The target is a DUF4279 domain-containing protein from Erysipelotrichaceae.

Target sequence: MEDSGICSLIIKGENLNFKKIEKVIGIESTQKFEKGKIVSKVIGKIEFDLIRFDIKVDKGESPNNALNKLADTLLESKDFLKKNKDVYDIYLNCYIQSDYAQVNYVISSEVIKKISLLDLNLKISLLSWGGAELD

Starting binder: SNLKGFTPDQKEFVEFLRKHPSFAMEIAIDNVEDPKLLNRIGRYFRKLMDGEDLSNDQYREIYDVFKRIRNQ

Backbone model:
Amino acid sequence: MEDSGICSLIIKGENLNFKKIEKVIGIESTQKFEKGKIVSKVIGKIEFDLIRFDIKVDKGESPNNALNKLADTLLESKDFLKKNKDVYDIYLNCYIQSDYAQVNYVISSEVIKKISLLDLNLKISLLSWGGAELD
Amino acid sequence: SNLKGFTPDQKEFVEFLRKHPSFAMEIAIDNVEDPKLLNRIGRYFRKLMDGEDLSNDQYREIYDVFKRIRNQ
Repeated sequence: MEDSGICSLIIKGENLNFKKIEKVIGIESTQKFEKGKIVSKVIGKIEFDLIRFDIKVDKGESPNNALNKLADTLLESKDFLKKNKDVYDIYLNCYIQSDYAQVNYVISSEVIKKISLLDLNLKISLLSWGGAELD
Repeated sequence: SNLKGFTPDQKEFVEFLRKHPSFAMEIAIDNVEDPKLLNRIGRYFRKLMDGEDLSNDQYREIYDVFKRIRNQ
């Protein structure tokens, strides 16, 4: 079983108030980085404040379930998100890895409607090996 | 992996990968154009995101990729 992934809310910007964002979103963030922090010599300096909230897509699970959970959580905060879209870079991310050549997932009309109400872009990243290295 | 023979920069980078594999993966996706290289290191990131560790050679390969990204 080789499919797995992660769905996230990502906020990038300057002068992010991490504690306020966590309070408004209602959950603890997965990662926080302050602008200017050197994280390693090869990565260098973080160019922006970043906060992200990850939901793992377990093996055999649909990314739709993780997106639905994110959307439900975020709908209570939609006014905050909409107000801050012009100042911060705010988007949803859906990353899936697969060993199969074909990857089929459904994003339900209900989840699409919720994302539309949030007025957030959904970035989809799909990394598939196409079965070529399954020996 | 015991990181034997790693420089301080390499050890610092490994600590970053272990703590923030999804963020590191996003940097690789955005910057690595070679699909064979991205597929190979993508498997390493999948292991890290699943809570598994990598070998020293696998950590070195990711480090070399990121060093190239930085030098561009």

Nothing here was measured in a lab: the structures were predicted, and each effect was judged from the computed interface.

The first variant was N39I/N56D/R70Y. In the binder, N39 on helix 3 lay against target W129 and made a backbone hydrogen bond to it, while on helix 4, R70 touched target V42 and N56 had no steady partner. The variant was predicted to bind better and became the parent sequence. I39 nestled among target L127, W129 and L134, Y70 rested on target I43, and D56 stayed out of the interface. Bringing greasier side chains to two hydrophobic patches probably helped, though no single mutation can take the credit.

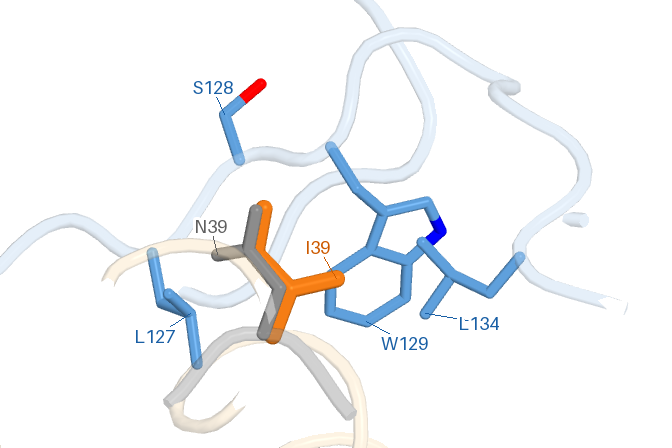
N39I beside target L127, W129 and L134, with the old side chain in gray, the new one in orange and target residues in blue. Dashes in these pictures mark polar contacts in a single prediction; the text follows the consensus of the predictions, so the two can differ.

E12N/I29L changed E12 on helix 1, which touched target S40 and hydrogen-bonded to the backbone of target K41, and I29 on helix 2, which leaned on target Y95. Predicted binding was about the same, so the parent sequence stayed. L29 kept the tyrosine contact, while the shorter N12 only grazed the target loop. Binder D9 picked up equivalent contacts there, which may have compensated.

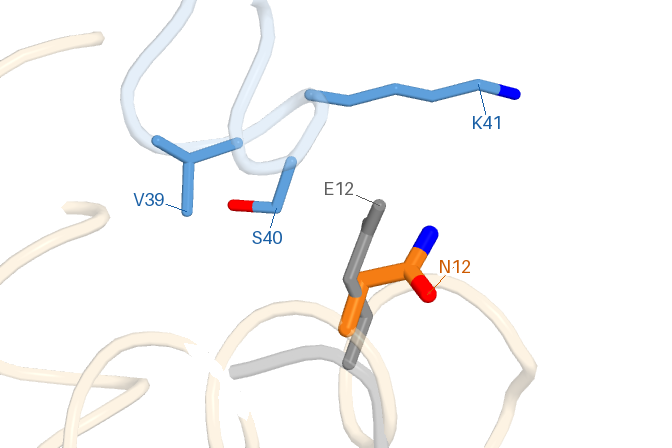
E12N next to target V39, S40 and K41.

E12V/E26K/R46L revisited E12 and also replaced E26 on helix 2, which formed a salt bridge with target R52 and a hydrogen bond with target N93, and R46 on helix 3, which touched target Q97. This one was predicted to bind worse and was dropped. V12 lost the backbone hydrogen bond, L46 hardly reached the target, and K26 sat near target K123. Trading a salt bridge for repulsion between like charges is a plausible cause, although it was not tested alone.

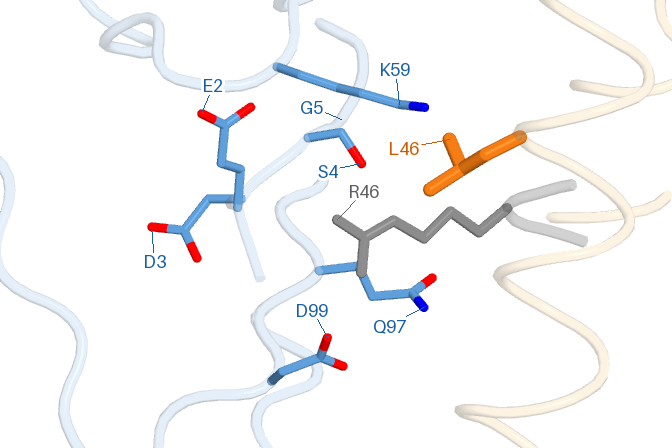
R46L with target S4, G5, Q97 and D99.

In D9N/R43Q/F66W, the outgoing residues were D9 on helix 1, salt-bridged to target K41; R43 on helix 3, lying on target W129 and L134; and F66 on helix 4, against target I43. The parent sequence was kept, as the variant was predicted to bind worse. All three replacements still touched those partners, and W66 added target V42. However, neutral N9 could not form the salt bridge, and binder L38 and I39 lost contact with target L127 and L134, respectively. Either kind of loss could have mattered.

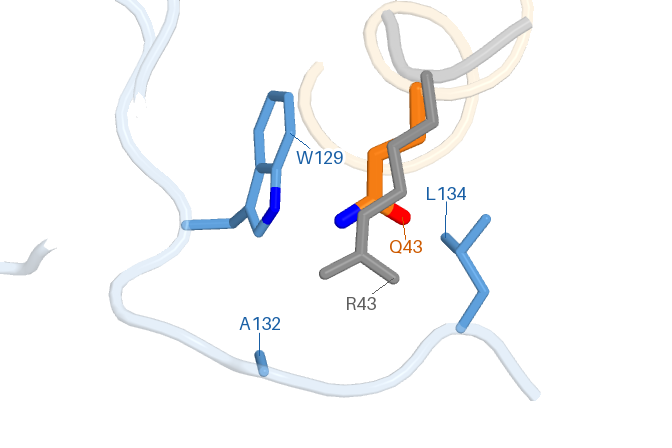
R43Q near target W129, A132 and L134.

Next came F16L/I39Y. F16 on helix 1 had covered target V39 and I43, and I39 had sat among target L127, W129 and L134. The prediction showed no real change, and neither mutation was kept. L16 made only glancing contact, while Y39 stayed on target L127 and W129 and hydrogen-bonded to target D99. Gains and losses may have cancelled, or both may have been small.

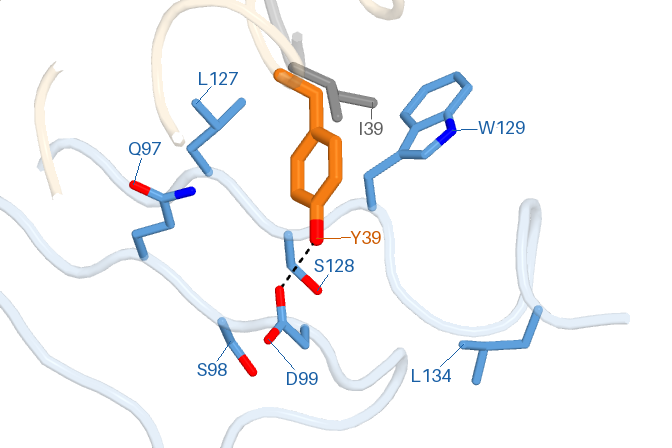
I39Y among target D99, L127, S128 and W129.

M25V/R46D altered M25, a helix 2 residue resting on target Y95, and reversed the charge of R46 beside target Q97. It was predicted to bind about as well as the parent sequence, which remained in place. V25 still reached the tyrosine, and D46 kept the glutamine contact while hydrogen-bonding to target S4. In this background, position 46 apparently did not need a positive charge.

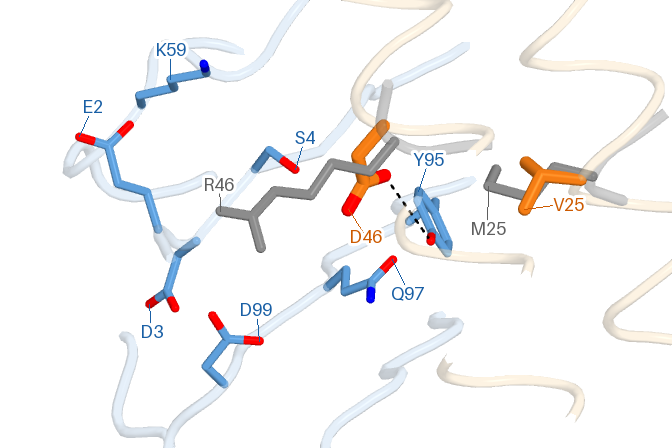
R46D and M25V with target S4, Y95, Q97 and D99.

E26D/M49L shortened the acid that engaged target R52 and N93, and replaced M49 on helix 3, which only brushed target K56. Predicted to bind better, this variant became the parent sequence. D26 held the salt bridge but gave up the hydrogen bond to target N93. L49 settled on target I6 and made a backbone hydrogen bond to target K56. The gain may have come from adding a hydrophobic contact while preserving the charge pair.

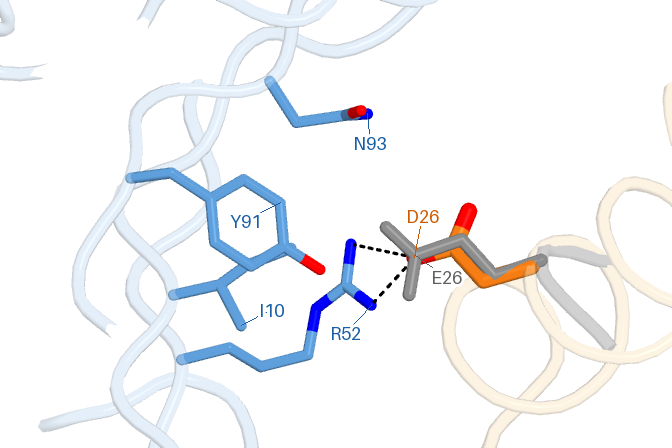
E26D with target I10, R52, Y91 and N93.

F16V/L54V removed the ring lying on target V39 and I43 and trimmed L54, a binder loop residue with no lasting target contact. The pair was predicted to bind better, and both mutations were carried forward. V16 touched only target V39, and V54 remained unengaged. Elsewhere, binder F13 regained a contact with target I43, and binder R40 formed a salt bridge with target D135. The contacts at the mutated positions do not explain the improvement.

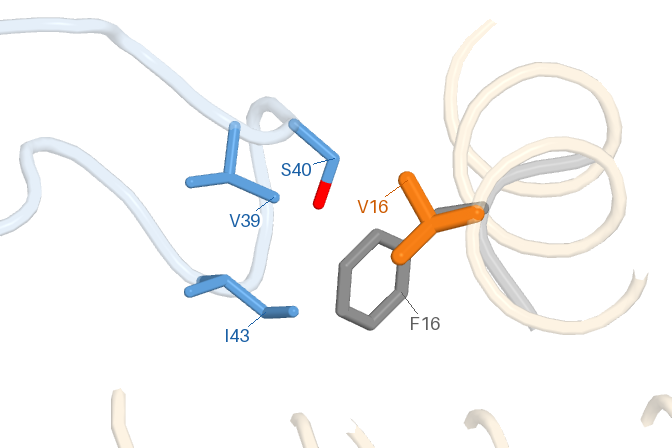
F16V beside target V39, S40 and I43.

D26Y/R46N replaced two charged residues: D26, paired with target R52, and R46, which by now lay on target Q97 and W129 and paired with target D99. The variant was predicted to bind worse and was set aside. Y26 spread over target R52, N93 and Y95, hydrogen-bonding to the asparagine, and N46 hydrogen-bonded to target Q97. These neutral contacts apparently did not make up for the lost salt bridges, which also included that of binder R40 to target D135.

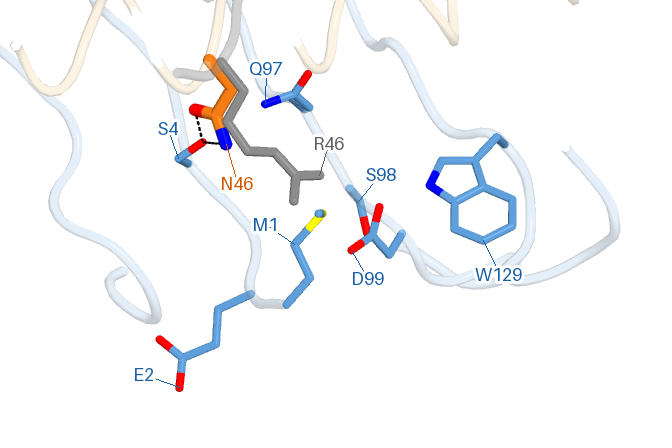
R46N with target S4, Q97, D99 and W129.

K4E/M25V combined a charge reversal at K4, a binder loop position with no steady partner, with another trimming of the methionine on target Y95. Predicted binding was essentially unchanged, and so the parent sequence stood. E4 found no partner either, and V25 again touched the tyrosine, suggesting that a small hydrophobic residue was enough there.

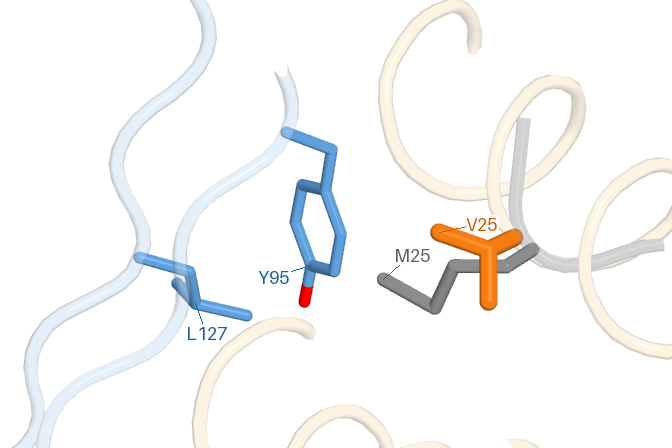
M25V near target Y95 and L127.

F13W/D30L enlarged F13 on helix 1, which sat against target V42 and I43, and removed the helix 2 acid paired with target K123. It was predicted to bind far worse and was discarded. The binder could not be placed reliably on the target, so there were no new contacts to interpret. Crowding by the tryptophan and loss of the salt bridge are both possible, but remain guesses.

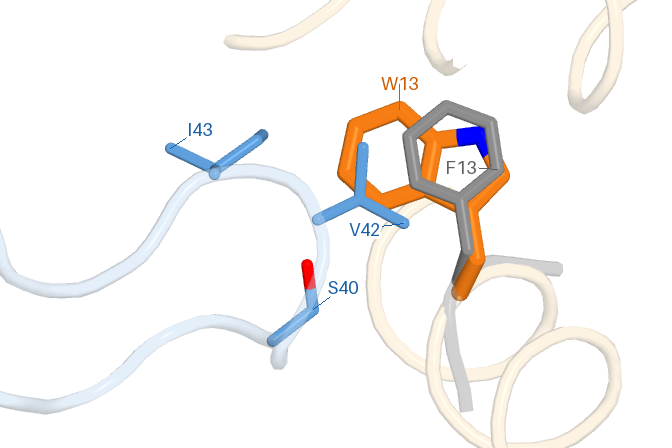
F13W with target S40, V42 and I43.

D26E/I39R/K67S involved three helices. D26 had paired with target R52, I39 had rested on target W129, and K67 on helix 4 had touched target V42. The combination was predicted to bind worse and went no further. E26 bridged both target R52 and K123 and hydrogen-bonded to target Y91, but R39 shifted to target S128, and S67 scarcely reached the valine. The lost nonpolar contacts may have outweighed the added polar ones.

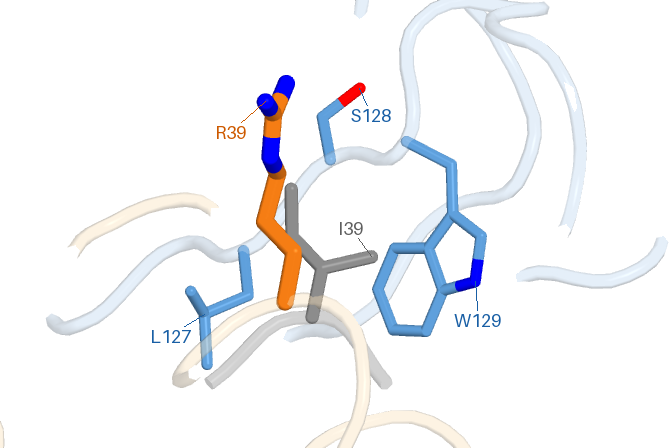
I39R beside target L127, S128 and W129.

In F23M/I29T/R46Y, the helix 2 residue F23 had been seated among target F33, I46 and L50, I29 on target Y95, and R46 by target Q97, D99 and W129. This variant was predicted to bind about equally well, and it was not adopted. M23 touched target F33 and V39, and T29 made little contact. Y46 lay along target Y95, I96, Q97 and L127 and hydrogen-bonded to the isoleucine's backbone, perhaps offsetting the losses on helix 2.

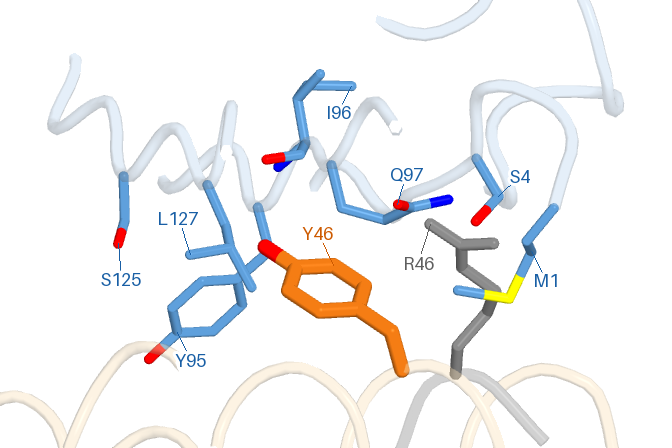
R46Y with target Y95, I96, Q97 and L127.

D9R/R40L/Y70W changed the partners of two charged target residues, D9 for target K41 and R40 on helix 3 for target D135, along with the tyrosine on target V42 and I43. It was predicted to bind worse, leaving the parent sequence in place. Both salt bridges disappeared: R9 lay against target K41 and V42, and L40 only skimmed target L134. W70 kept the tyrosine's contacts, so the lost charge pairs seem the likelier cause.

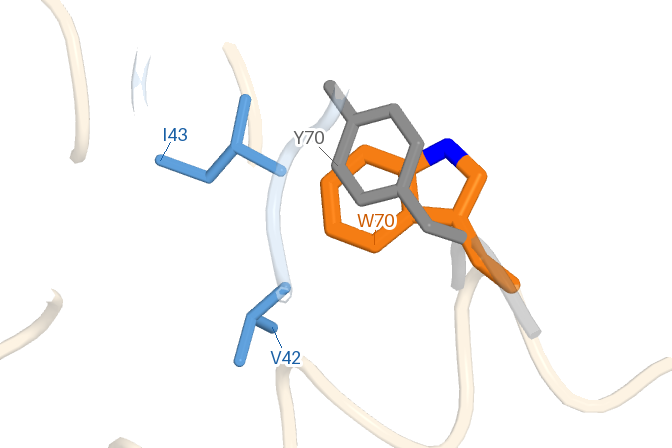
Y70W next to target V42 and I43.

F23M/R46N/D50Q again took the ring away from target F33, I46 and L50 and the arginine from target Q97, D99 and W129, and it neutralized D50 on helix 3, the partner of target K56. The result was predicted to bind far worse and was rejected. M23 touched target Q31 and F33, N46 hydrogen-bonded to target S4, and Q50 hardly engaged. Binder L49 also came off target I6. Since F23M had been tolerated alongside Y46, weakening helices 2 and 3 together probably explains the size of the drop.

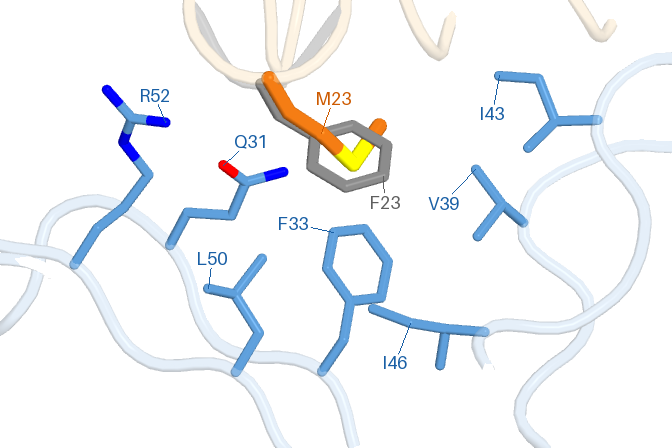
F23M among target Q31, F33, I46 and L50.

F6L/V16F/Y70W changed F6, a binder loop residue without a steady target contact, V16, which touched target V39, and Y70, on target V42 and I43. This variant was predicted to bind better and took over as the parent sequence. L6 stayed off the interface, and the restored F16 touched target K37 and V39. W70 stretched across target V39 and I43 through I46, hydrogen-bonding to the backbone of target K45, while binder D9 gained hydrogen bonds along the same loop. A closer fit to that loop probably helped. Y70W had made no such extra contacts alongside D9R/R40L, so its effect seemed to depend on context.

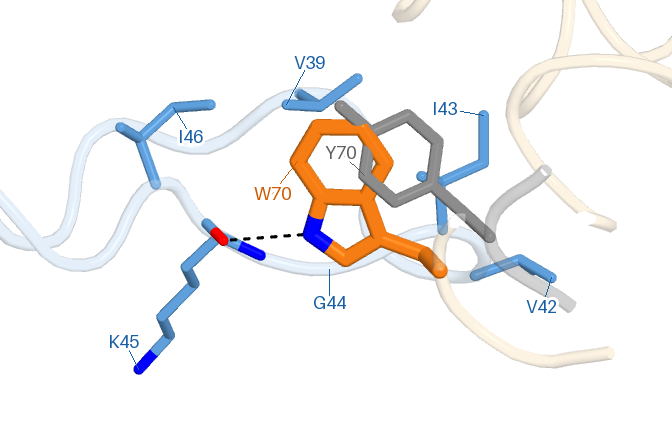
Y70W with target V39, I43, G44, K45 and I46.

E12R/R43Y replaced the glutamate that met target S40 and the backbone of target K41, plus the arginine on target W129. Predicted to bind worse, it was not retained. R12 touched target I38 and S40 without the hydrogen bond, Y43 lay on target W129 and L134, and binder D50 lost its salt bridge to target K56. E12N had shed the same hydrogen bond without an evident penalty, so the missing salt bridge or a positive charge near this lysine-rich loop may have mattered more.

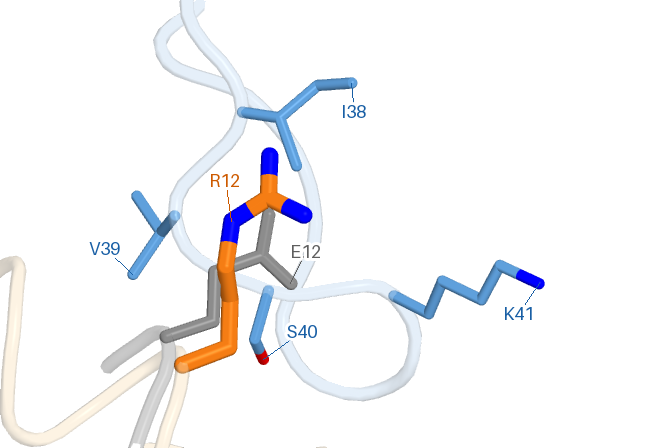
E12R near target I38, V39, S40 and K41.

In D9A/S22A/L49I, D9 had hydrogen-bonded to target S40 and the backbone of target K41 and V42, S22 on helix 2 had hydrogen-bonded to target Q31, R52 and D54, and L49 had touched target I6. The variant was predicted to bind far worse, and the parent sequence stayed. I49 kept its contact, but A9 only rested on target V42, and A22 barely reached the surface. Stripping out both hydrogen-bond networks was the likely cause, though their shares cannot be separated.

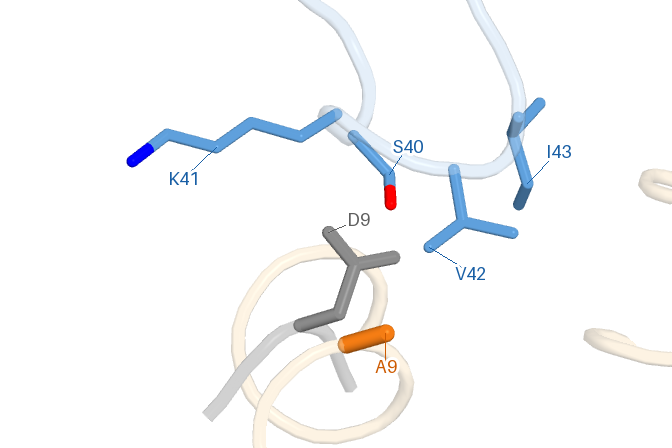
D9A beside target S40, K41, V42 and I43.

The best design overall came from the F6L/V16F/Y70W variant and carried F6L/E26D/N39I/M49L/L54V/N56D/R70W relative to the start. It was predicted to bind far better than the starting binder, with a confidently modelled interface.

Final binder: SNLKGLTPDQKEFVEFLRKHPSFAMDIAIDNVEDPKLLIRIGRYFRKLLDGEDVSDDQYREIYDVFKRIWNQ

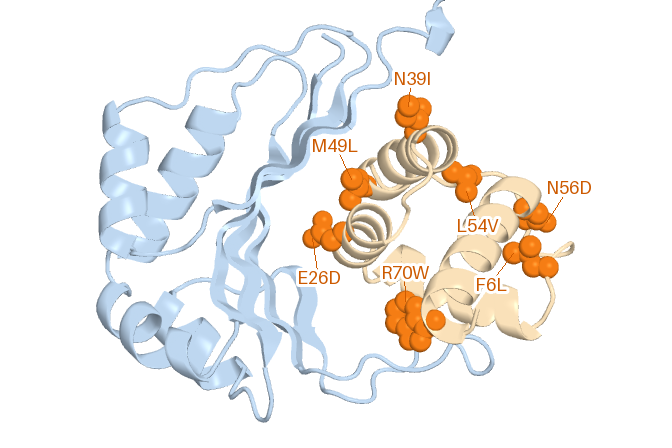
The whole final complex, with the target in pale blue, the binder in pale orange and side chains that differ from the start as orange spheres.

Because mutations always came in groups, the preferences of individual positions are inferences. The predictions favored hydrophobic cover for the target loop from V39 to I46, supplied by binder F13, Y63 and W70, with aspartate at binder position 9 to hydrogen-bond to it. They also favored nonpolar residues at binder positions 38 and 39 against target L127 and W129, and leucine at 49 against target I6. Binder F23 filled the patch around target F33, and positions 25 and 29 covered target Y95 while tolerating smaller side chains.

On the polar surface, the predictions favored serine at binder position 22 and acids at 26, 30 and 50, facing target R52, K123 and K56. Binder position 46 accepted arginine, aspartate or tyrosine, whereas leucine and asparagine appeared only in variants predicted to bind worse. The changes to avoid were removing the acids at binder positions 9, 26, 30 or 50, placing positive charges near the target's lysines, and giving up several anchoring contacts at once.